Antibody variants against a Streptomyces helix-turn-helix domain-containing protein

The target was a helix-turn-helix domain-containing protein from Streptomyces: MESQRLTPVEAGKIMGVSPQTLANWRWQGIGPTYVKLTPGRGGRIRYTRASVDAWMREREVDTGVAA

The starting antibody Fv, with its heavy chain (HC) and light chain (LC) each numbered sequentially, was: VH: EVQLVQSGAEVKKPGASVKVSCKASGYTFTSHSIHWVRQAPGQGLEWIGGINIFLDEPKYRRKFQGRVTMTADTSTSTVYMELSSLRSEDTAVYYCTRSELSRGYLSLAYWGQGTLVTVSS VL: DVQVTQSPSSLSASVGDRVTITCRSSQSITSILEGSSLSWYLHKPGKAPQLLIYGASNRASGVPDRFSGSGSGTDFTLTISSLQPEDFATYYCLQLLDNLYTFGQGTKVEIK

Predicted complex (target, then binder):
């Protein structure tokens, strides 16, 4: 199966951040990559599981302590 | 080479509106946000707002909410800032600037040449 | 609302002097990498502002190594180790926090 598409709520649960934090990052141009399902203002947003996992992997280094 | 070229100086009366353009070149227009910053005579720099062009989503500083509109035209790679109900204190040099993401940090790395807007009766 | 205060508002210095400018935020910048950031700019009359430092301590491309930035939390510092004639200008810190960009009021560095 191709990488799973995630809503902001679903991505936020995996990442441990709120959907509002993800919306702020999207406006700023940071955070995991995403697509718009429809063009124009207010188009629905989806992340891919691959992009979320890649973003998380880059952050694992800063703790150095895995459980 | 990234360039931001702004429209020319404007003279307006109080109560009028002004629309300043910022034409971007040298990069993929939708991949970066454009922000507007002004400096009134004798004052410091003041952020007005910005627009995420890919999302078509502007955000404004509260004091300008209701008087400012930022739009983008992807066919001409141009951002516009319109400020309405002008007052004398809106006299300033207005800059467009492009956000830059470096090492995970955002900053304002590329700037237009500035547009003088004078509001006088 | 976040307030960002620079100190001093102005200073007089000679070529070769070490100059230190501080920037204090009313709110802590707790994640510099993710949605918050501190940067420093140089501004001369008649010219557009120029980025000097991003992410509190990283020099932008082409910026001389006499410029350095440091700090975290609420307190940040720009240092010019040996002031040059071209460094007489107004300096601004810029804080990004919660989608808001807030400039300090500026520090004018004048020739003594």
């Amino acid at each position: 199966m191709e990488s799973q598409r995630l809503t902001p709520v679903e991505a936020g649960k995996i990442m441990g951040v709120s959907p509002q934090t993800l919306a702020n990052w999207r406006w700023q141009g940071i955070g995991p990559t995403y697509v718009k399902l429809t063009p124009g203002r207010g188009g629905r947003i989806r992340y891919t599981r691959a992009s979320v996992d890649a973003w998380m992997r880059e952050r694992e280094v800063d703790t150095g302590v895995a459980a | 080479e990234v360039q931001l070229v702004q429209s020319g100086a404007e003279v307006k009366k109080p109560g009028a509106s002004v629309k300043v353009s910022c034409k971007a070149s040298g990069y993929t227009f939708t991949s970066h946000s454009i922000h507007w910053v002004r400096q009134a005579p004798g004052q410091g720099l003041e952020w007005i707002g910005g627009i995420n062009i890919f999302l078509d989503e502007p955000k404004y500083r509260r004091k300008f909410q209701g008087r400012v509109t930022m739009t983008a035209d992807t066919s001409t790679s141009t951002v516009y800032m319109e400020l309405s109900s002008l007052r004398s204190e809106d006299t300033a040099v207005y800059y467009c600037t492009r956000s830059e993401l470096s090492r995970g940090y955002l900053s304002l790395a590329y700037w237009g040449q500035g547009t003088l807007v004078t509001v006088s009766s | 609302d976040v307030q960002v205060t620079q100190s001093p508002s102005s200073l007089s210095a000679s070529v070769g002097d070490r100059v230190t400018i501080t920037c204090r935020s009313s709110q802590s910048i707790t994640s510099i990498l993710e949605g918050s950031s501190l940067s420093w700019y140089l501004h001369k009359p008649g010219k557009a502002p120029q980025l000097l430092i991003y992410g509190a301590s990283n020099r932008a491309s082409g910026v001389p190594d006499r410029f350095s930035g440091s700090g975290s939390g609420t307190d940040f510092t720009l240092t010019i180790s040996s002031l040059q004639p071209e460094d007489f200008a107004t300096y601004y810190c810029l804080q990004l926090l919660d989608n808001l960009y807030t400039f300090g009021q500026g520090t004018k560095v004048e020739i003594k």

All structures and binding outcomes here were predicted by computer, and none was measured.

1. With LC E34P in place, the binder was predicted to match the starting design, our first parent sequence. In CDR-L1, LC Glu34 had rested against target Trp25 and formed a salt bridge with target Arg59. Proline gave up the charge but touched both residues and made a backbone hydrogen bond to the tryptophan, perhaps an even trade. We kept the glutamate.

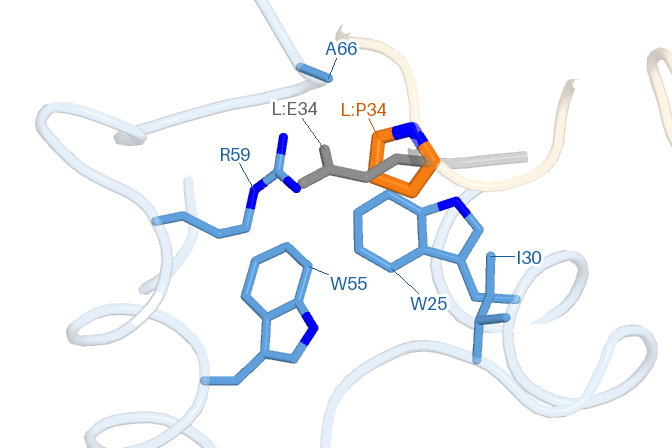
LC E34P is shown near target Trp25, Ile30, Trp55 and Arg59, with the old side chain gray, the new one orange and target residues blue. Dashes in these pictures mark polar contacts in a single prediction; the discussion ignores those that don't recur across predictions.

2. For HC H35D, the call was far weaker predicted binding than the parent sequence. HC His35, in CDR-H1, had lain against target Trp27, and with aspartate the binder could not be placed reliably. A short, charged side chain was probably a poor replacement for a ring beside that indole.

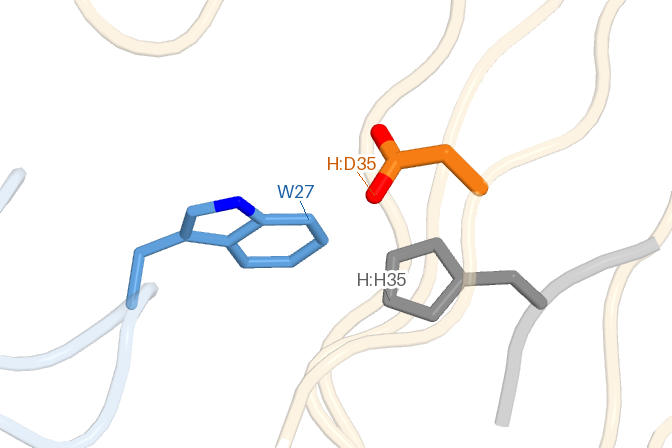
HC H35D is shown with target Trp27.

3. HC N52Y on this target was a probable impairment, and the predicted loss was large. In CDR-H2, HC Asn52 had hydrogen-bonded to the backbone of target Arg26 and Trp27 while nestling against the tryptophan. The variant had no dependable pose, but tyrosine was presumably too large to stand in for the small amide.

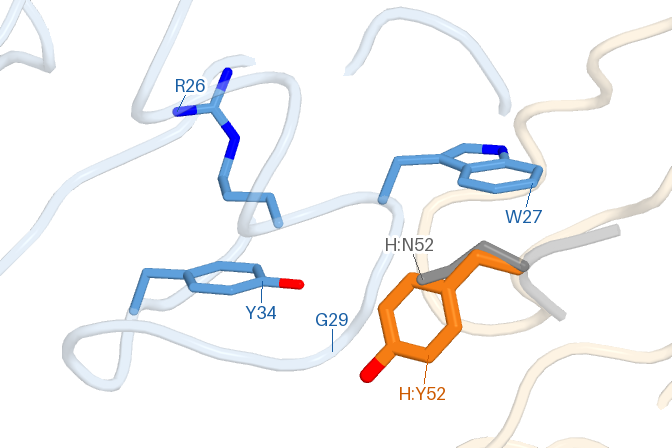
HC N52Y is shown among target Arg26, Trp27, Gly29 and Tyr34.

4. With HC S33V in place, the binder outperformed the parent sequence in the predictions. HC Ser33, in CDR-H1, had made no lasting contact, whereas valine sat against target Trp27 and Gln28. Elsewhere, LC Leu33 met target Trp25 and LC Tyr101 gained a hydrogen bond to target Gln28. The branched, nonpolar side chain likely filled space beside the tryptophan that serine had left open. This variant became the parent sequence.

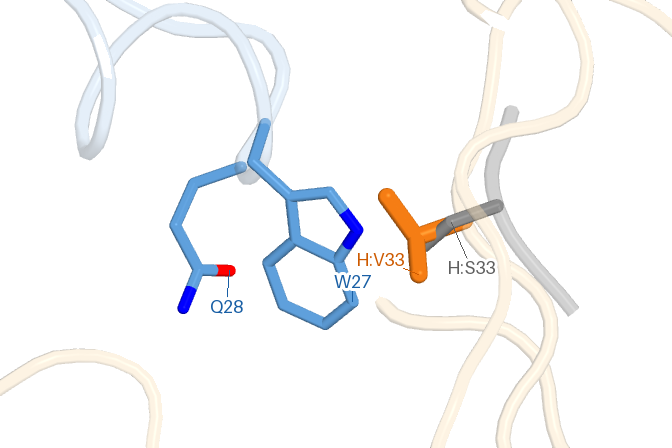
HC S33V is shown beside target Trp27 and Gln28.

5. For LC E34I, the call was essentially unchanged predicted binding. In the new parent sequence, LC Glu34 had no stable contact. Isoleucine reached target Trp25, Ile30 and Trp55, and HC Glu57 settled against target Trp27, but LC Leu33 came away from target Trp25. The gains and the loss may have cancelled, and the parent sequence stood.

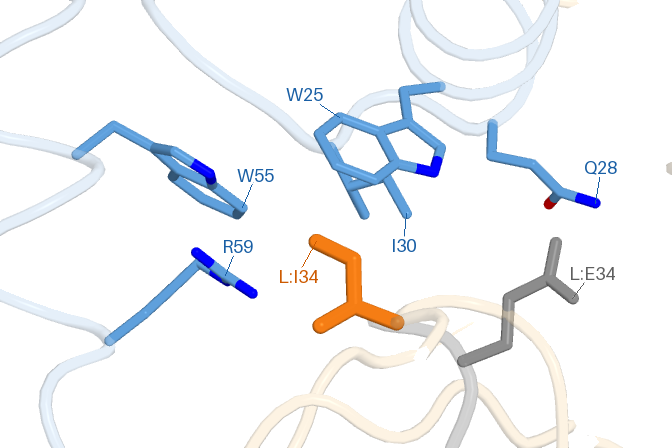
LC E34I is shown with target Trp25, Gln28, Ile30, Trp55 and Arg59.

6. HC N52I together with LC I32D was, by prediction, a severe impairment. No trustworthy pose emerged. Isoleucine could not supply the side-chain hydrogen bonds of HC Asn52, while LC Ile32, in CDR-L1, had no regular contact to lose. That made the HC substitution the likelier cause, though this trial did not separate the two.

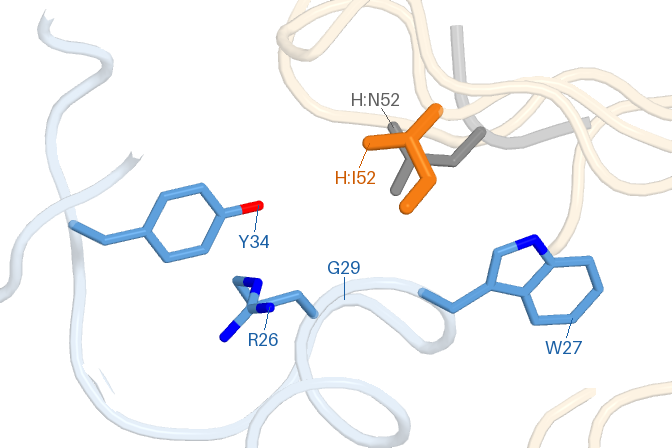
HC N52I is shown near target Arg26, Trp27, Gly29 and Tyr34.

7. With HC G50F and LC L33N in place, the binder was predicted to fall far below the parent sequence. HC Gly50, in CDR-H2, had only grazed target Trp27, and LC Leu33 had leaned on target Trp25. Phenylalanine may have crowded the first tryptophan, or asparagine may have removed nonpolar cover from the second. With two substitutions and an uncertain pose, neither could be singled out.

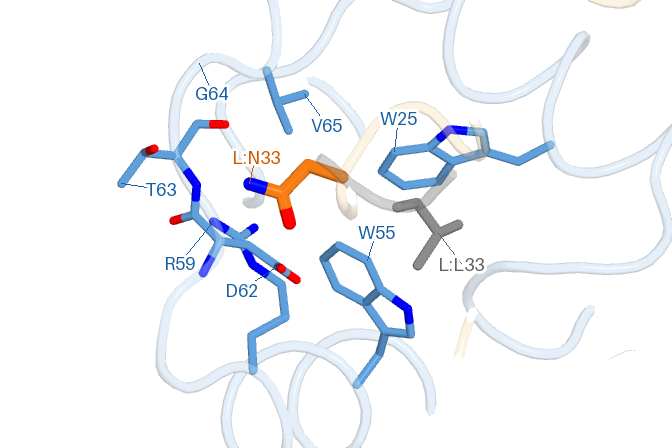
LC L33N is shown near target Trp25, Trp55 and Arg59, with the variant laid onto the earlier design's pose.

8. For LC I32L, predicted binding was about level with the parent sequence. Neither isomer held a contact with the target. Nearby, LC Glu34 gained a backbone hydrogen bond to target Trp25 and contact with target Ile30, while LC Leu33 left the tryptophan. The loop seemed to rearrange without net benefit, and the substitution was dropped.

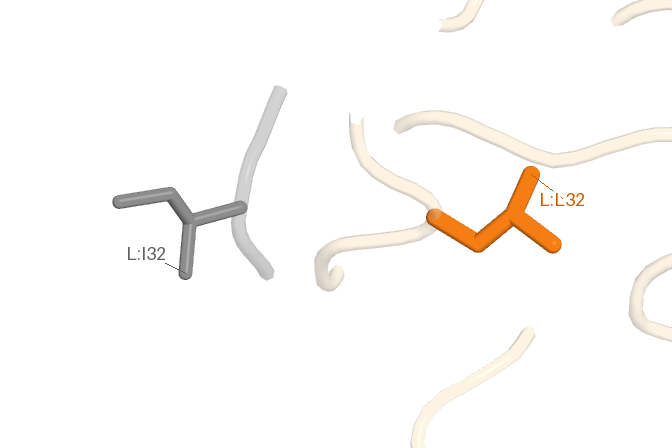
LC I32L is shown with the old binder laid onto the new pose and no target residue close enough to draw.

9. LC L33I with LC Y101M was a probable wash in the predictions. Isoleucine only brushed target Trp25, Trp55 and Arg59, and methionine, in CDR-L3, lost the tyrosine's hydrogen bond to target Gln28. New contact between HC Glu57 and target Trp27 may have compensated. Neither substitution was kept.

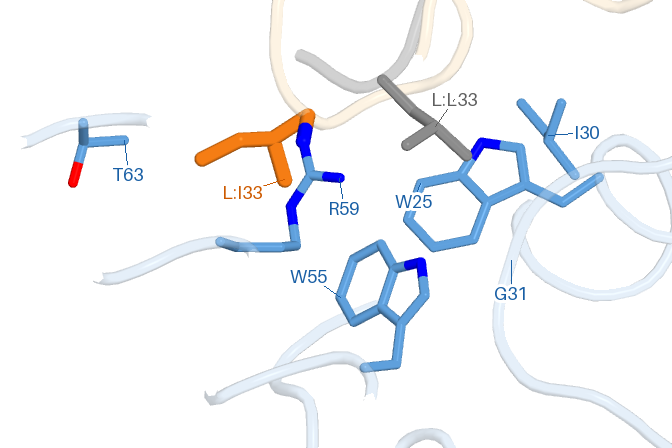
LC L33I is shown near target Trp25, Ile30, Trp55 and Arg59.

10. With LC T30R and LC I32L in place, the binder was expected to do about as well as the parent sequence. Neither CDR-L1 position engaged the target consistently before or after, so the added charge found no lasting partner. The hydrogen bond from LC Tyr101 to target Gln28 disappeared at no evident cost. The parent sequence stayed.

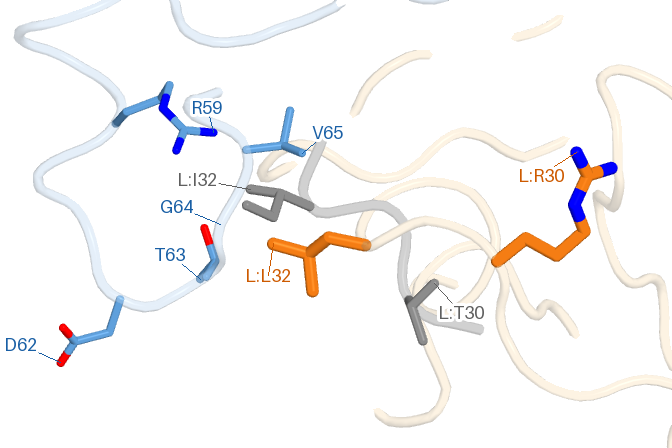
LC T30R and LC I32L are shown with target Arg59, Asp62, Thr63 and Val65.

11. For LC N99V with LC L100P, the call was improved predicted binding. In CDR-L3, LC Asn99 had hydrogen-bonded to target Asn24 and Gln28 and touched both, along with target Trp27. Valine kept only the tryptophan contact, and LC position 100 had no steady partner as leucine or proline. Elsewhere, HC Glu57 met target Trp27, LC Glu34 met target Trp25, and LC Leu33 gained a backbone hydrogen bond to target Arg59. Valine may have suited the indole better, or proline may have stiffened the loop. Both entered the parent sequence, with the credit unresolved.

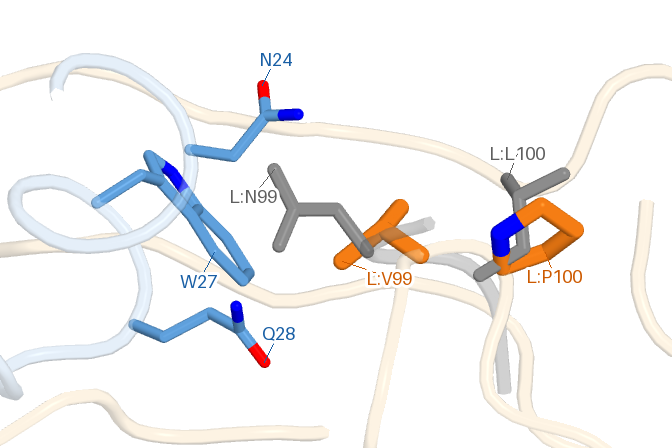
LC N99V and LC L100P are shown with target Asn24, Trp27 and Gln28.

12. HC F54P on this target was predicted to make little difference. HC Phe54, in CDR-H2, had lain against target Tyr34 and Lys36. Proline scarcely reached the lysine, and HC Val33 lost contact with target Gln28. These losses did not explain the even result, unless those contacts contributed little. Phenylalanine was retained.

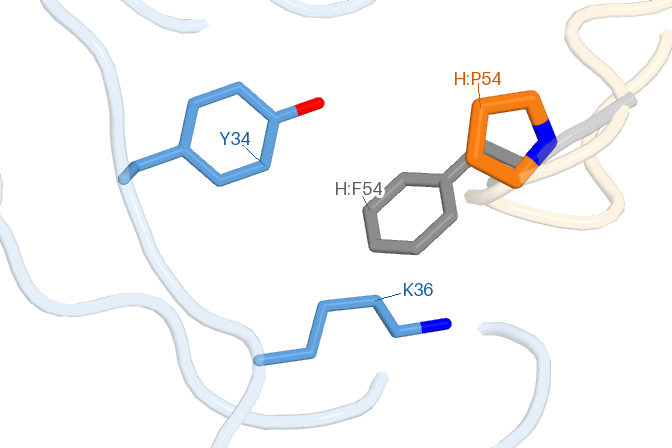
HC F54P is shown beside target Tyr34 and Lys36.

13. With HC N52Y in place, this time in the updated parent sequence, the binder was predicted to underperform by a wide margin. As in trial 3, no reliable pose was found. The intervening substitutions had apparently not relieved the need for a small residue bonding to the backbone of target Arg26 and Trp27.

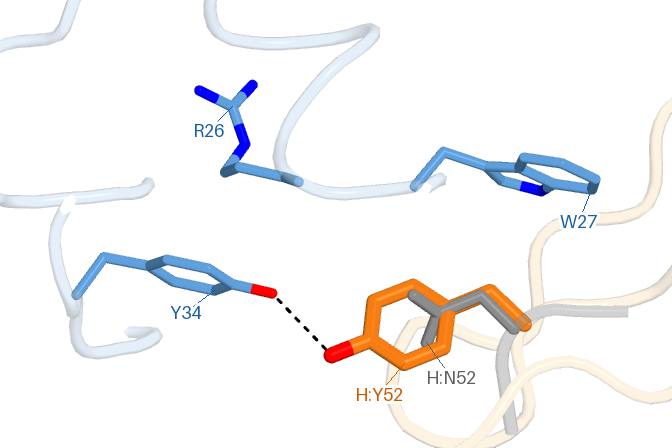
HC N52Y is shown with target Arg26, Trp27 and Tyr34.

14. For HC G104A with LC L33I, the call was weaker predicted binding. HC Gly104, in CDR-H3, had skimmed target Arg59, and alanine held no contact. LC Ile33 still touched target Trp25 but lacked leucine's contact with target Trp55 and its backbone hydrogen bond to target Arg59. HC Val33, HC Leu106 and LC Tyr101 all lost packing against target Gln28, although HC Phe54 gained a backbone hydrogen bond to target Lys36. Either substitution could have shifted the loops, and neither was kept.

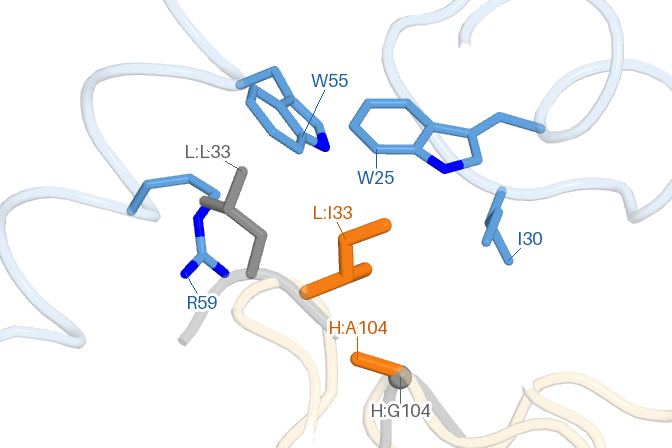
LC L33I and HC G104A are shown near target Trp25, Ile30, Trp55 and Arg59, with the old binder laid onto the new pose.

15. LC E34I, tried on the current parent sequence, was a predicted improvement. Glutamate had touched and hydrogen-bonded to target Trp25. Isoleucine lay against target Trp25 and Trp55 and made a backbone hydrogen bond to target Arg59. HC Arg103 gained a backbone hydrogen bond to that arginine too, HC Tyr105 bonded to the backbone of target Asp62, and LC Leu33 reached target Met56, while HC Val33 and HC Leu106 left target Gln28. Unlike in trial 5, LC Leu33 kept its hold on target Trp25, which may be why the same substitution now helped. It was carried forward.

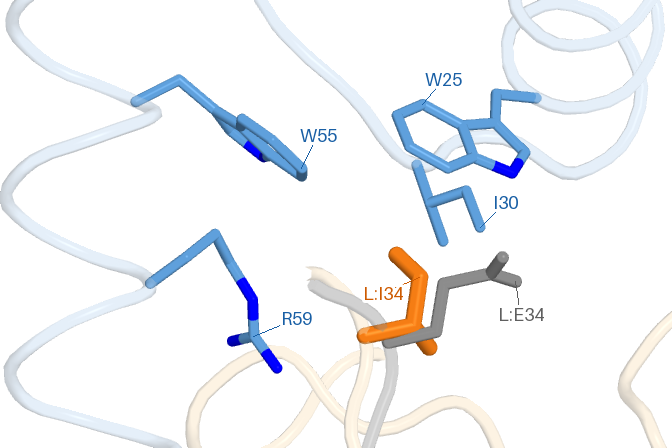
LC E34I is shown among target Trp25, Ile30, Trp55 and Arg59.

16. With LC D98Y in place, the binder roughly matched the parent sequence in modelled binding. LC Asp98, in CDR-L3, had only glancing contact with target Asn24 and Gln28, and tyrosine found no firm partner. LC Ile34 picked up target Ile30 and LC Val99 picked up target Gln28, without evident benefit. The position seemed peripheral, and aspartate stayed.

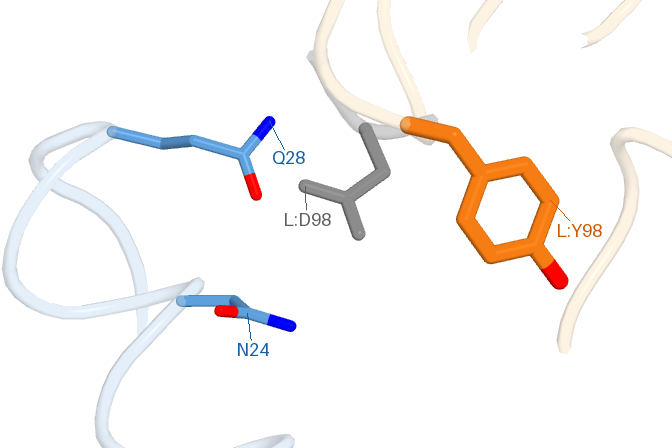
LC D98Y is shown near target Asn24 and Gln28.

17. For LC L97W, the call was no real change in predicted binding. LC Leu97, in CDR-L3, had made a backbone hydrogen bond to target Gln28, which tryptophan hardly reached. LC Ile34 also lost its bond to target Arg59. HC Leu106 regained contact with target Gln28, possibly offsetting these losses, and the parent sequence stood.

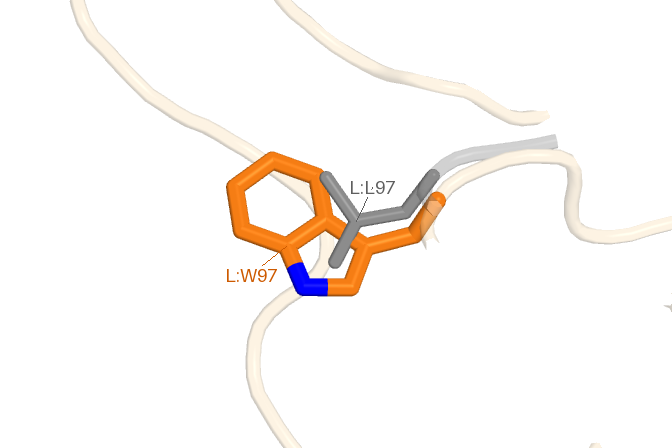
LC L97W is shown with no target residue near enough to draw.

18. LC I34L on this target was computed to be a probable wash. Leucine preserved isoleucine's contacts with target Trp25 and Trp55 and the backbone hydrogen bond to target Arg59, and added target Ile30. This nonpolar patch seemed to accept either isomer, and isoleucine was kept.

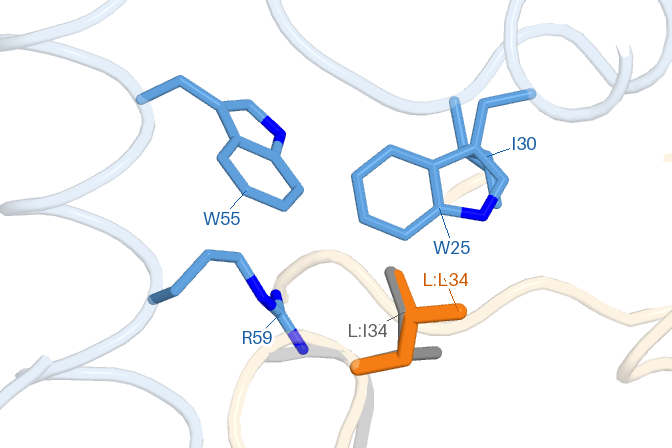
LC I34L is shown with target Trp25, Ile30, Trp55 and Arg59.

The best design came from trial 15, carried HC S33V, LC E34I, LC N99V and LC L100P, and was predicted to bind far better than the start, with a confidently modelled interface: VH: EVQLVQSGAEVKKPGASVKVSCKASGYTFTSHVIHWVRQAPGQGLEWIGGINIFLDEPKYRRKFQGRVTMTADTSTSTVYMELSSLRSEDTAVYYCTRSELSRGYLSLAYWGQGTLVTVSS VL: DVQVTQSPSSLSASVGDRVTITCRSSQSITSILIGSSLSWYLHKPGKAPQLLIYGASNRASGVPDRFSGSGSGTDFTLTISSLQPEDFATYYCLQLLDVPYTFGQGTKVEIK

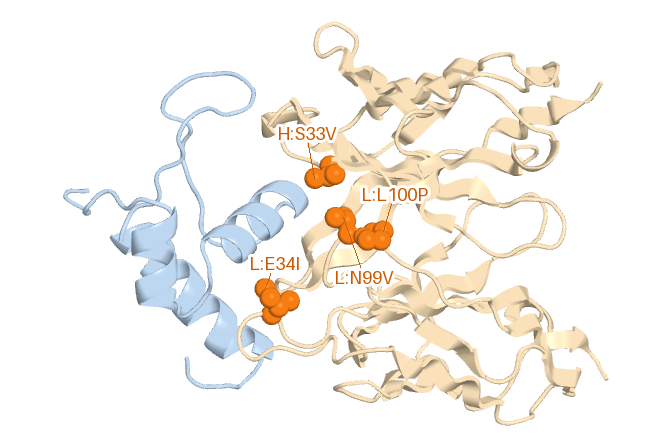
The whole final complex is shown with the target pale blue, the binder pale orange and the side chains that differ from the start as orange spheres.

So what did this target want from a binder? Above all, the predictions favored a close fit around target Trp27: asparagine at HC 52 to bond with the target backbone, histidine at HC 35, and a small nonpolar valine at HC 33. Valine at LC 99 joined that cluster, though it was tested only alongside proline at LC 100.

They also favored aliphatic side chains against target Trp25 and Trp55, with backbone hydrogen bonds to target Arg59. That meant leucine at LC 33 and isoleucine or leucine at LC 34, where the advantage appeared only after CDR-L3 had changed.

The substitutions to avoid were tyrosine at HC 52 and aspartate at HC 35, along with the pairs HC N52I with LC I32D, HC G50F with LC L33N and, less severely, HC G104A with LC L33I. Those tried at HC 54 and LC 30, 97, 98 and 101 left predicted binding about where it was.